Interviewer: What is the target, and where is its site?

Designer: It is a tautomerase enzyme from Pseudomonadota. The site spans helices and loops, including the end of the chain. All structures and binding effects here are computed predictions, not measurements.

Interviewer: The target sequence is: MPITLTIPDGLLSPTAQAEAFAALTEAVLEVSGLNGNAFMTSNVVGSINVLPREHVLVAGKPAQAAFVELKLPEIALATPEAKRTFIEKATDVVERAAGGRLQRDHIWSNIVYAPDGAWGIAGRSYDNGDLISAITGSAA

The starting nanobody, numbered sequentially rather than by an antibody scheme, is: QLQLVESGGGLVQAGGSMRLSCAASRNVKALYTGWHRQAPGKQRELVAKIILDKISYADSVKGRFTISRDNTKNTVYLQMNSLKVEDTAVYYCAAIDRGGFALYWGQGTQVTVSS

Structure prediction before any mutation:
Amino acid sequence: MPITLTIPDGLLSPTAQAEAFAALTEAVLEVSGLNGNAFMTSNVVGSINVLPREHVLVAGKPAQAAFVELKLPEIALATPEAKRTFIEKATDVVERAAGGRLQRDHIWSNIVYAPDGAWGIAGRSYDNGDLISAITGSAA
Amino acid sequence: QLQLVESGGGLVQAGGSMRLSCAASRNVKALYTGWHRQAPGKQRELVAKIILDKISYADSVKGRFTISRDNTKNTVYLQMNSLKVEDTAVYYCAAIDRGGFALYWGQGTQVTVSS
């Protein structure tokens, strides 16, 4: 479940970046109810994209802003309530990490879904049934 | 915070029929609903499942067992026909809520098939 955190250079220290990403990882697991699940823990992955300040744009102009993107299989966080909870938590994490240097309305958090069968791990395609089996510990 | 309670288990003769029920404590838009069983000294195994309205069965029960769901009663059923001694097990209901991706299990109901 890839998470991307995109920020302009200088907004977060390297330590704050690492702590923010760890908190985003915990938010995915917490909202999913899968804290401590070994398959899920190893599959919440992602990157921190630190861009030149002039390459982070709002309304076509350089600005302090942050972007969080979570990619999910279509079975994950499927209700409006789960989506809202993750978006709120992700926004809170970034706002807190920025320590007053970032307005909350300059934080965008999005969820992007892959359709059935389009989830690849280690060269294997997982359909919805394969993912459920992996999460429940059932044989695929 | 979803609770699942199985019922309908008991003693039945081989060739007989039995219907298990699993009542959910709230209305769920279940992503996964399934029946599993565990015989003494064996690992828990899948019996029947519903994933996004697609139904499937373990080969050992295909044609004899039927899973169904009544969303108005928040209940899933397992109709078991032509029961065999080897169907003897504790039967567990399982569900994954679409919202939280959390796996919930019932406490199980004993099914004993006598010859």

What do G99E, G100K and F101D do in its CDR3 loop?

Designer: They are predicted to impair binding, so the start remains the running best. Neither design has a reliable placement on the target, so contacts cannot explain why.

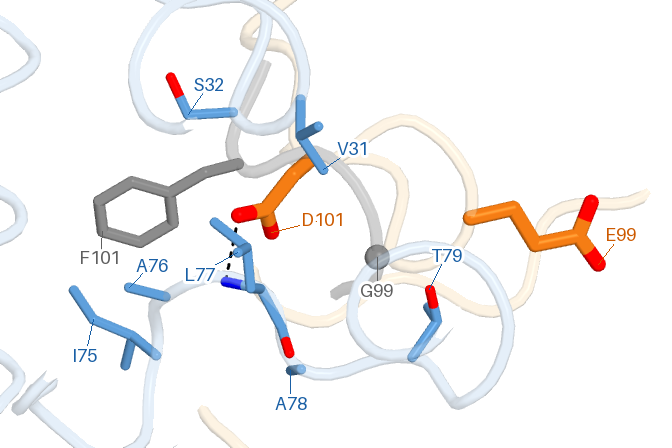
Binder substitutions F101D and G99E near target S32, I75 and A78, with old side chains gray, new ones orange and target residues blue. In every panel, a dashed line is a polar contact in that particular model; only those that persist from model to model count as bonds in the text.

Interviewer: What about G99M with F101K?

Designer: Predicted affinity is lower, and the start stays. The placement is again too uncertain to interpret.

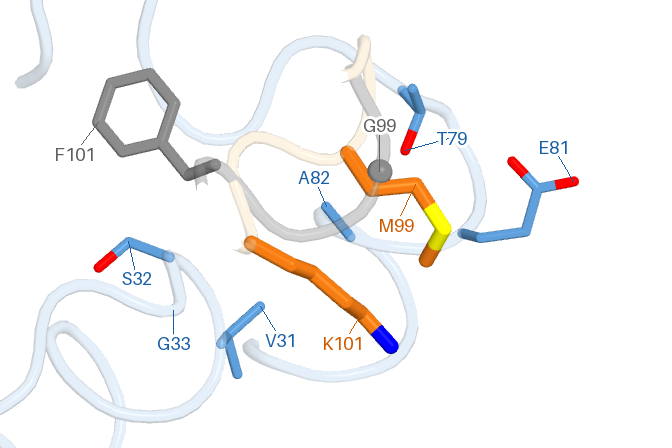
F101K and G99M near target S32 and T79, with the old binder laid onto the new pose.

Interviewer: And G100Y alone?

Designer: It comes out far ahead in the prediction and becomes the running best. The nanobody now adopts a well-defined pose. Y100 only grazes target S32, which hardly explains the gain; replacing flexible glycine may help organize CDR3.

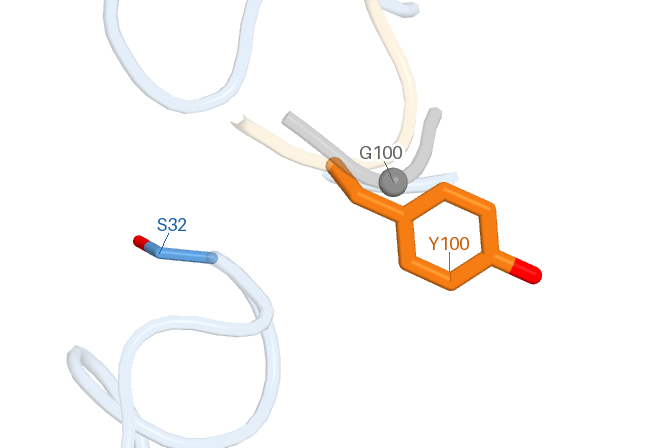
G100Y near target S32, with the old binder laid onto the new pose.

Interviewer: How does L31M in CDR1 fare?

Designer: It is expected to reduce affinity sharply. Binder L31 rests against target I75, whereas methionine leaves the pose uncertain. A branched side chain may fit there better than a long, flexible one.

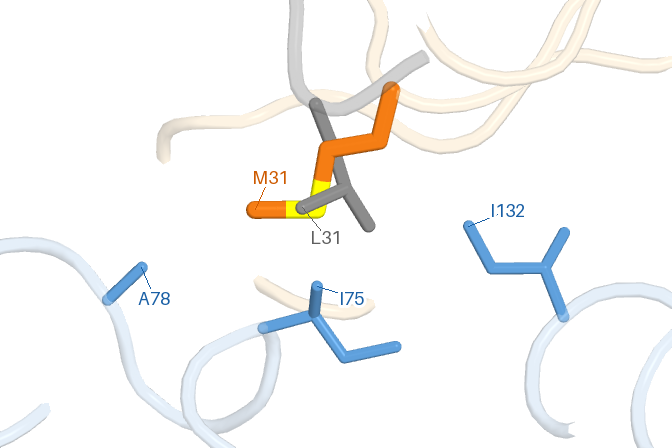
L31M beside target I75, A78 and I132.

Interviewer: What follows from I96V, F101V and L103Y in CDR3?

Designer: The calculation strongly disfavors them. Binder F101 reaches target L34, I75 and I135, but valine keeps only L34. V96 settles against target I132, Y103 brushes T136, and binder Y32 and K49 lose contacts with target A140. Less hydrophobic coverage is a plausible cause, though no substitution is isolated.

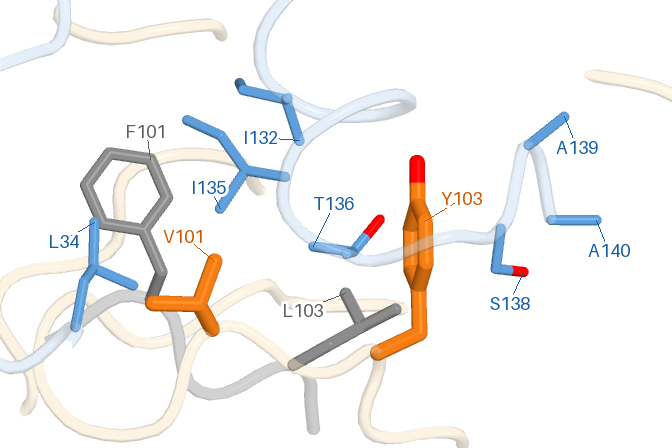
F101V and L103Y near target L34, I135 and T136.

Interviewer: And K49L in CDR2, together with R98I and L103N?

Designer: Predicted affinity is much lower. Leucine cannot replace the hydrogen bond from binder K49 to the backbone of target A140, and binder Y32 and L46 also leave that residue. I98 keeps arginine's contacts with target A78 and T79, and N103 meets T136, so releasing the target's tail may matter most.

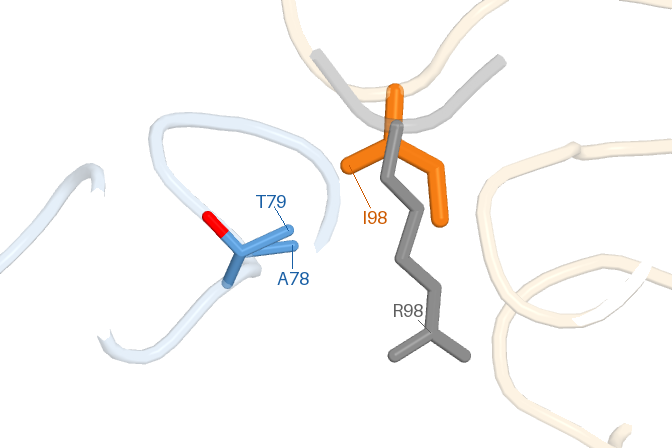
R98I beside target A78 and T79.

Interviewer: What does a round of L31K, Y32E and L52M give?

Designer: It falls far behind in the prediction, with no dependable pose. Previously, L31 met target I75, Y32 met I132 and A140, and L52 in CDR2 met E74. Placing charges against the two isoleucines could be costly.

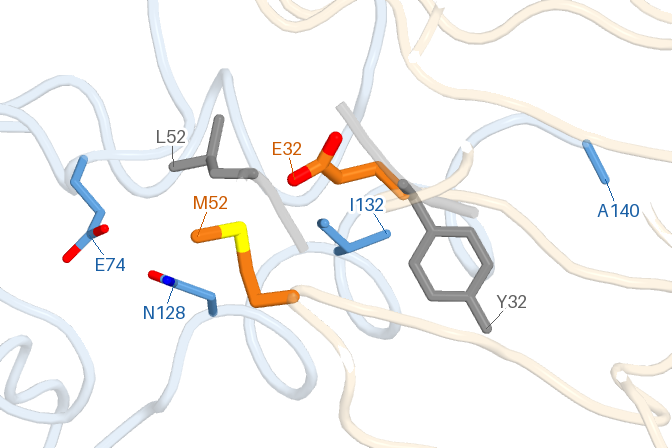
Y32E and L52M near target E74, I132 and A140.

Interviewer: How about L31I, D53G and R98G?

Designer: They are predicted to improve binding, and all three join G100Y in the running best. Binder I31 retains target I75, which binder L52 now also reaches. G98 trades arginine's packing for a backbone-to-backbone hydrogen bond with target A78, perhaps because glycine lets the loop approach closely. Position 53 in CDR2 makes no lasting contact either way. The credit belongs to the group.

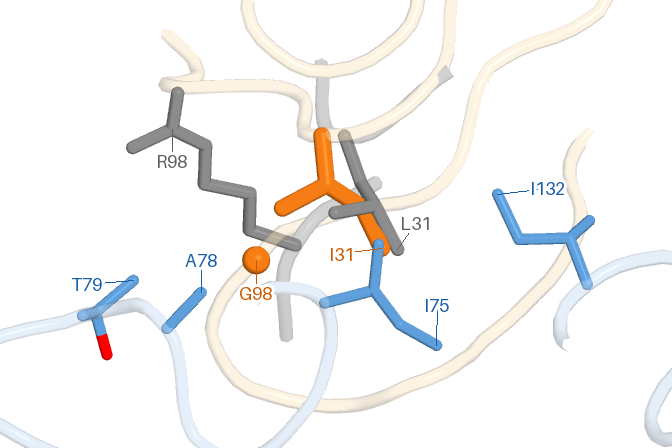
R98G and L31I near target I75, A78 and T79.

Interviewer: What does I96V do by itself?

Designer: The calculation disfavors it. Binder I96 sits against target I132, while the shorter valine only skims I132 and T136. The hydrogen bond from binder G98 also disappears, suggesting that isoleucine helps seat the loop.

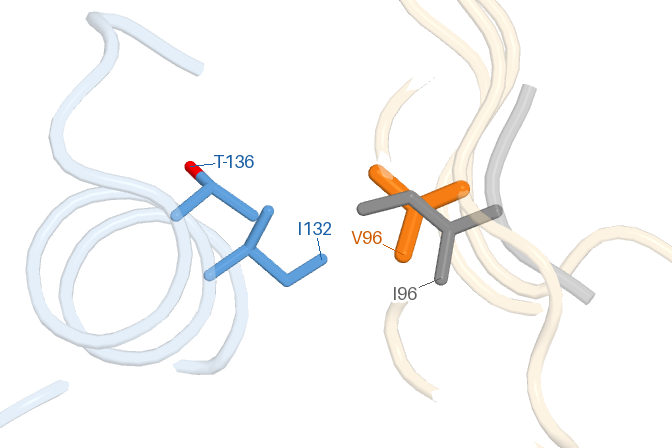
I96V beside target I132 and T136.

Interviewer: And G98I?

Designer: Predicted affinity drops steeply. The hydrogen bond to target A78 gives way to a faint touch, the pose shifts, and binder K49 loses target A140. A bulky, branched residue probably cannot follow glycine's backbone path.

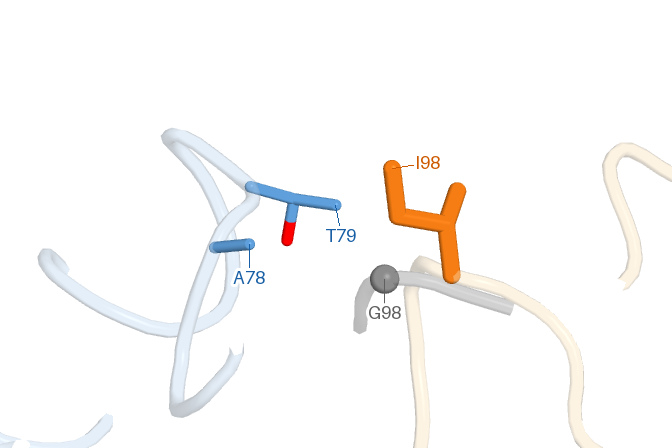
G98I beside target A78 and T79.

Interviewer: What happens with L52E?

Designer: It is predicted to impair binding severely. Leucine lies against target E74 and I75, but with glutamate no pose is trustworthy. Repulsion from E74 and lost hydrophobic contact are likely contributors.

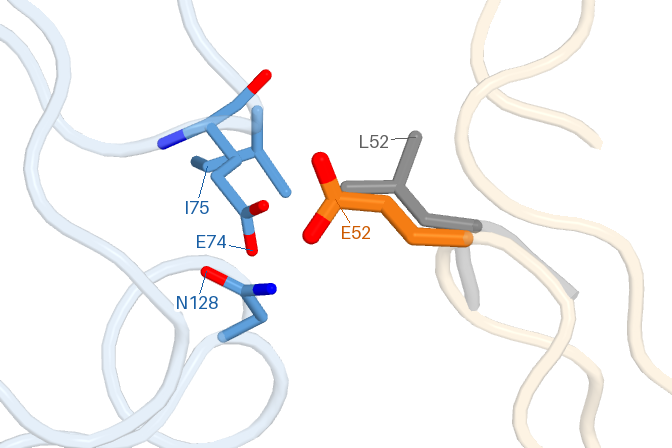
L52E near target E74, I75 and N128, with the variant laid onto the earlier pose.

Interviewer: Where does Y32N land?

Designer: Far behind the running best in the prediction. Tyrosine spans target I132 and A140, while asparagine reaches only I132. Binder F101 also loses its backbone hydrogen bond to target S32. A small polar side chain seems unable to fill the ring's space.

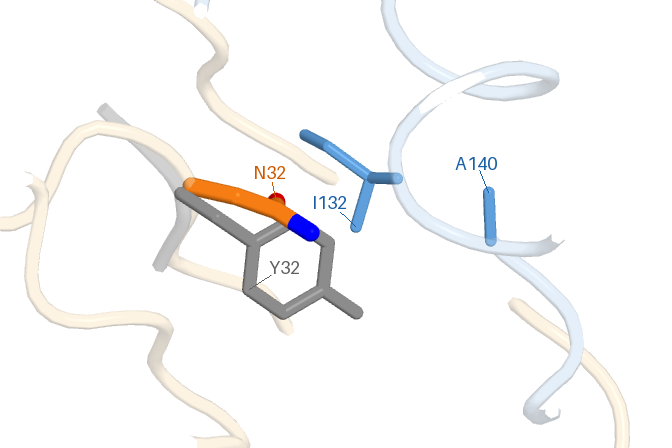
Y32N beside target I132 and A140.

Interviewer: And L52I paired with F101L?

Designer: The pair is expected to reduce affinity. I52 keeps target E74 and I75. L101 preserves the backbone bond to target S32 and most packing, but exchanges I132 for A76. Shape may matter beyond hydrophobicity, though either substitution could be responsible.

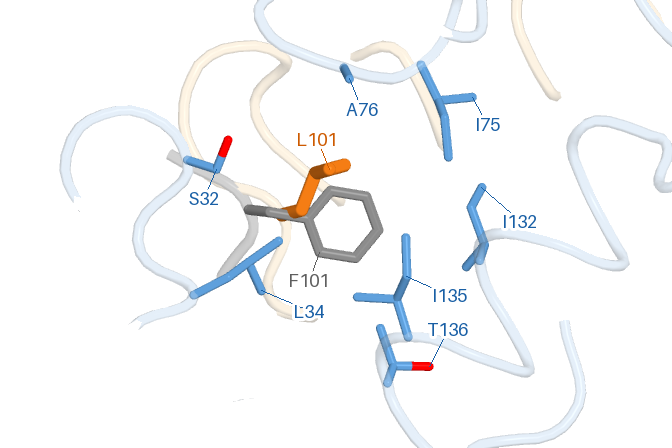
F101L among target S32, L34, A76 and I132.

Interviewer: What of K54E, G98Q and Y100G?

Designer: They are heavily disfavored by the calculation. Reversing the charge at CDR2 position 54 removes a salt bridge to target D116. Q98 touches target A78 and T79 without glycine's hydrogen bond, and G100 gives up tyrosine's contact with target G33. The hold on target A140 weakens too, and any of these losses could contribute.

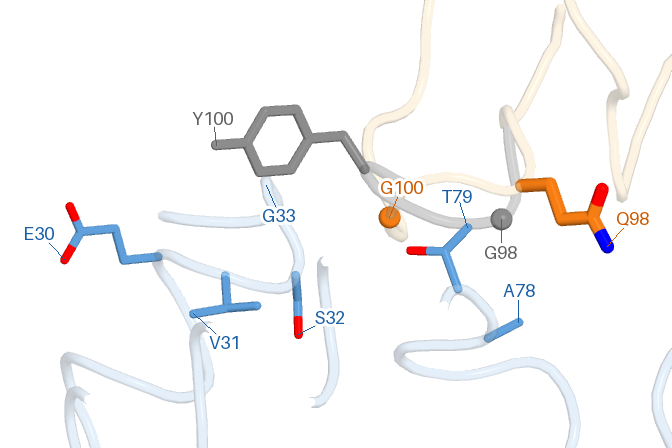
G98Q and Y100G near target S32, G33, A78 and T79.

Interviewer: How do L52F and G98R fare?

Designer: Predicted affinity is far lower. In a shifted pose, F52 leaves target E74 and reaches N128 and I132, R98 lacks the bond to A78, and binder K49 moves from target A140 to S133. An earlier running best carried R98, so the larger ring may share the blame.

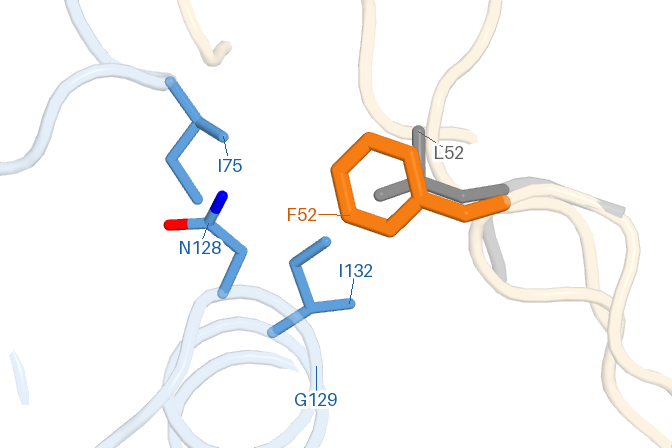
L52F near target I75, N128 and I132, with the old binder laid onto the new pose.

Interviewer: And Y32F with D97E?

Designer: This round is expected to enhance affinity, and both substitutions enter the running best. F32 still spans target I132 and A140, so tyrosine's hydroxyl appears dispensable. E97 in CDR3 loses aspartate's glancing contact with target T79. Framework H36 gains a hydrogen bond to the backbone of target A139, and binder F101 gains target T136, although it and binder L52 leave I75. The effects of the two substitutions cannot be separated.

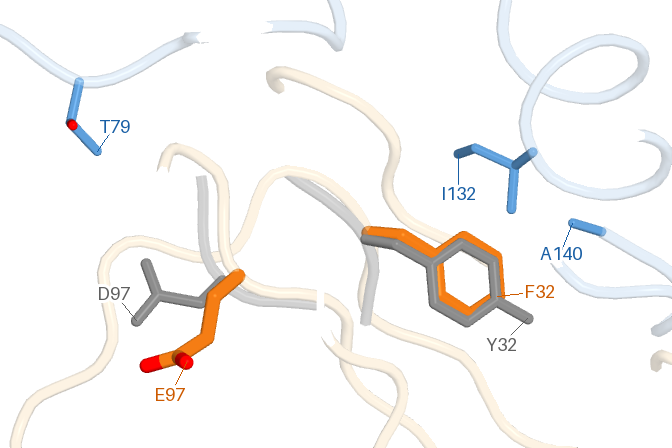
Y32F and D97E near target T79, I132 and A140.

Interviewer: What does I96L do?

Designer: It comes out behind in the prediction. Here isoleucine only brushes target I132 and T136. Leucine presses more fully on I132, while binder F101 swaps target T136 for I75. These contacts do not clearly explain the loss.

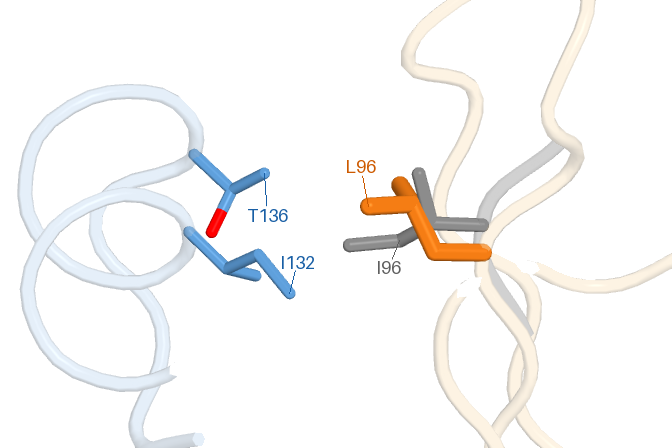
I96L beside target I132 and T136.

Interviewer: Which design is best overall?

Designer: The one carrying L31I, Y32F, D53G, D97E, R98G and G100Y, with predicted binding far better than the start's: QLQLVESGGGLVQAGGSMRLSCAASRNVKAIFTGWHRQAPGKQRELVAKIILGKISYADSVKGRFTISRDNTKNTVYLQMNSLKVEDTAVYYCAAIEGGYFALYWGQGTQVTVSS

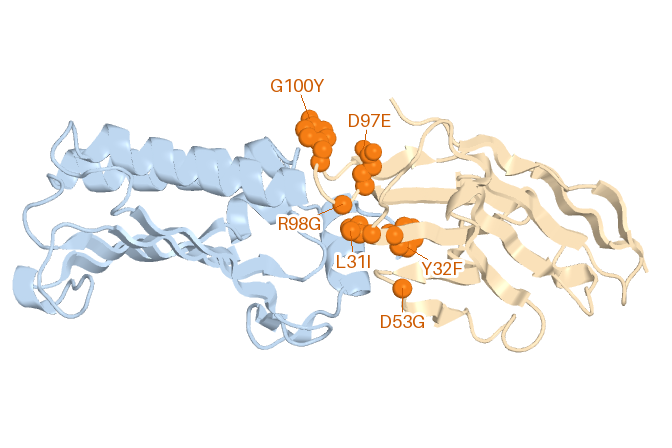
The final complex, with the target pale blue, the binder pale orange and side chains that differ from the start as orange spheres.

Interviewer: So what does this target want from a binder?

Designer: The predictions favor closely fitting hydrophobic side chains. Branched ones serve at binder I31 against target I75, I51 against N128 and I132, and L52 against E74, with isoleucine preferred at position 96. Aromatic rings serve at binder F32 across target I132 and A140, Y100 against G33, and F101 against L34, I135 and T136.

They also favor polar anchors: binder K54 pairing with target D116, binder K49 and H36 bonding to the backbone of the target's tail, and backbone bonds from binder G98 and F101 to target A78 and S32. They disfavor methionine at binder position 31, a small polar residue at 32, negative charge at 52 and bulk at 98, along with combinations that remove the ring at 101 or the lysines at 49 and 54.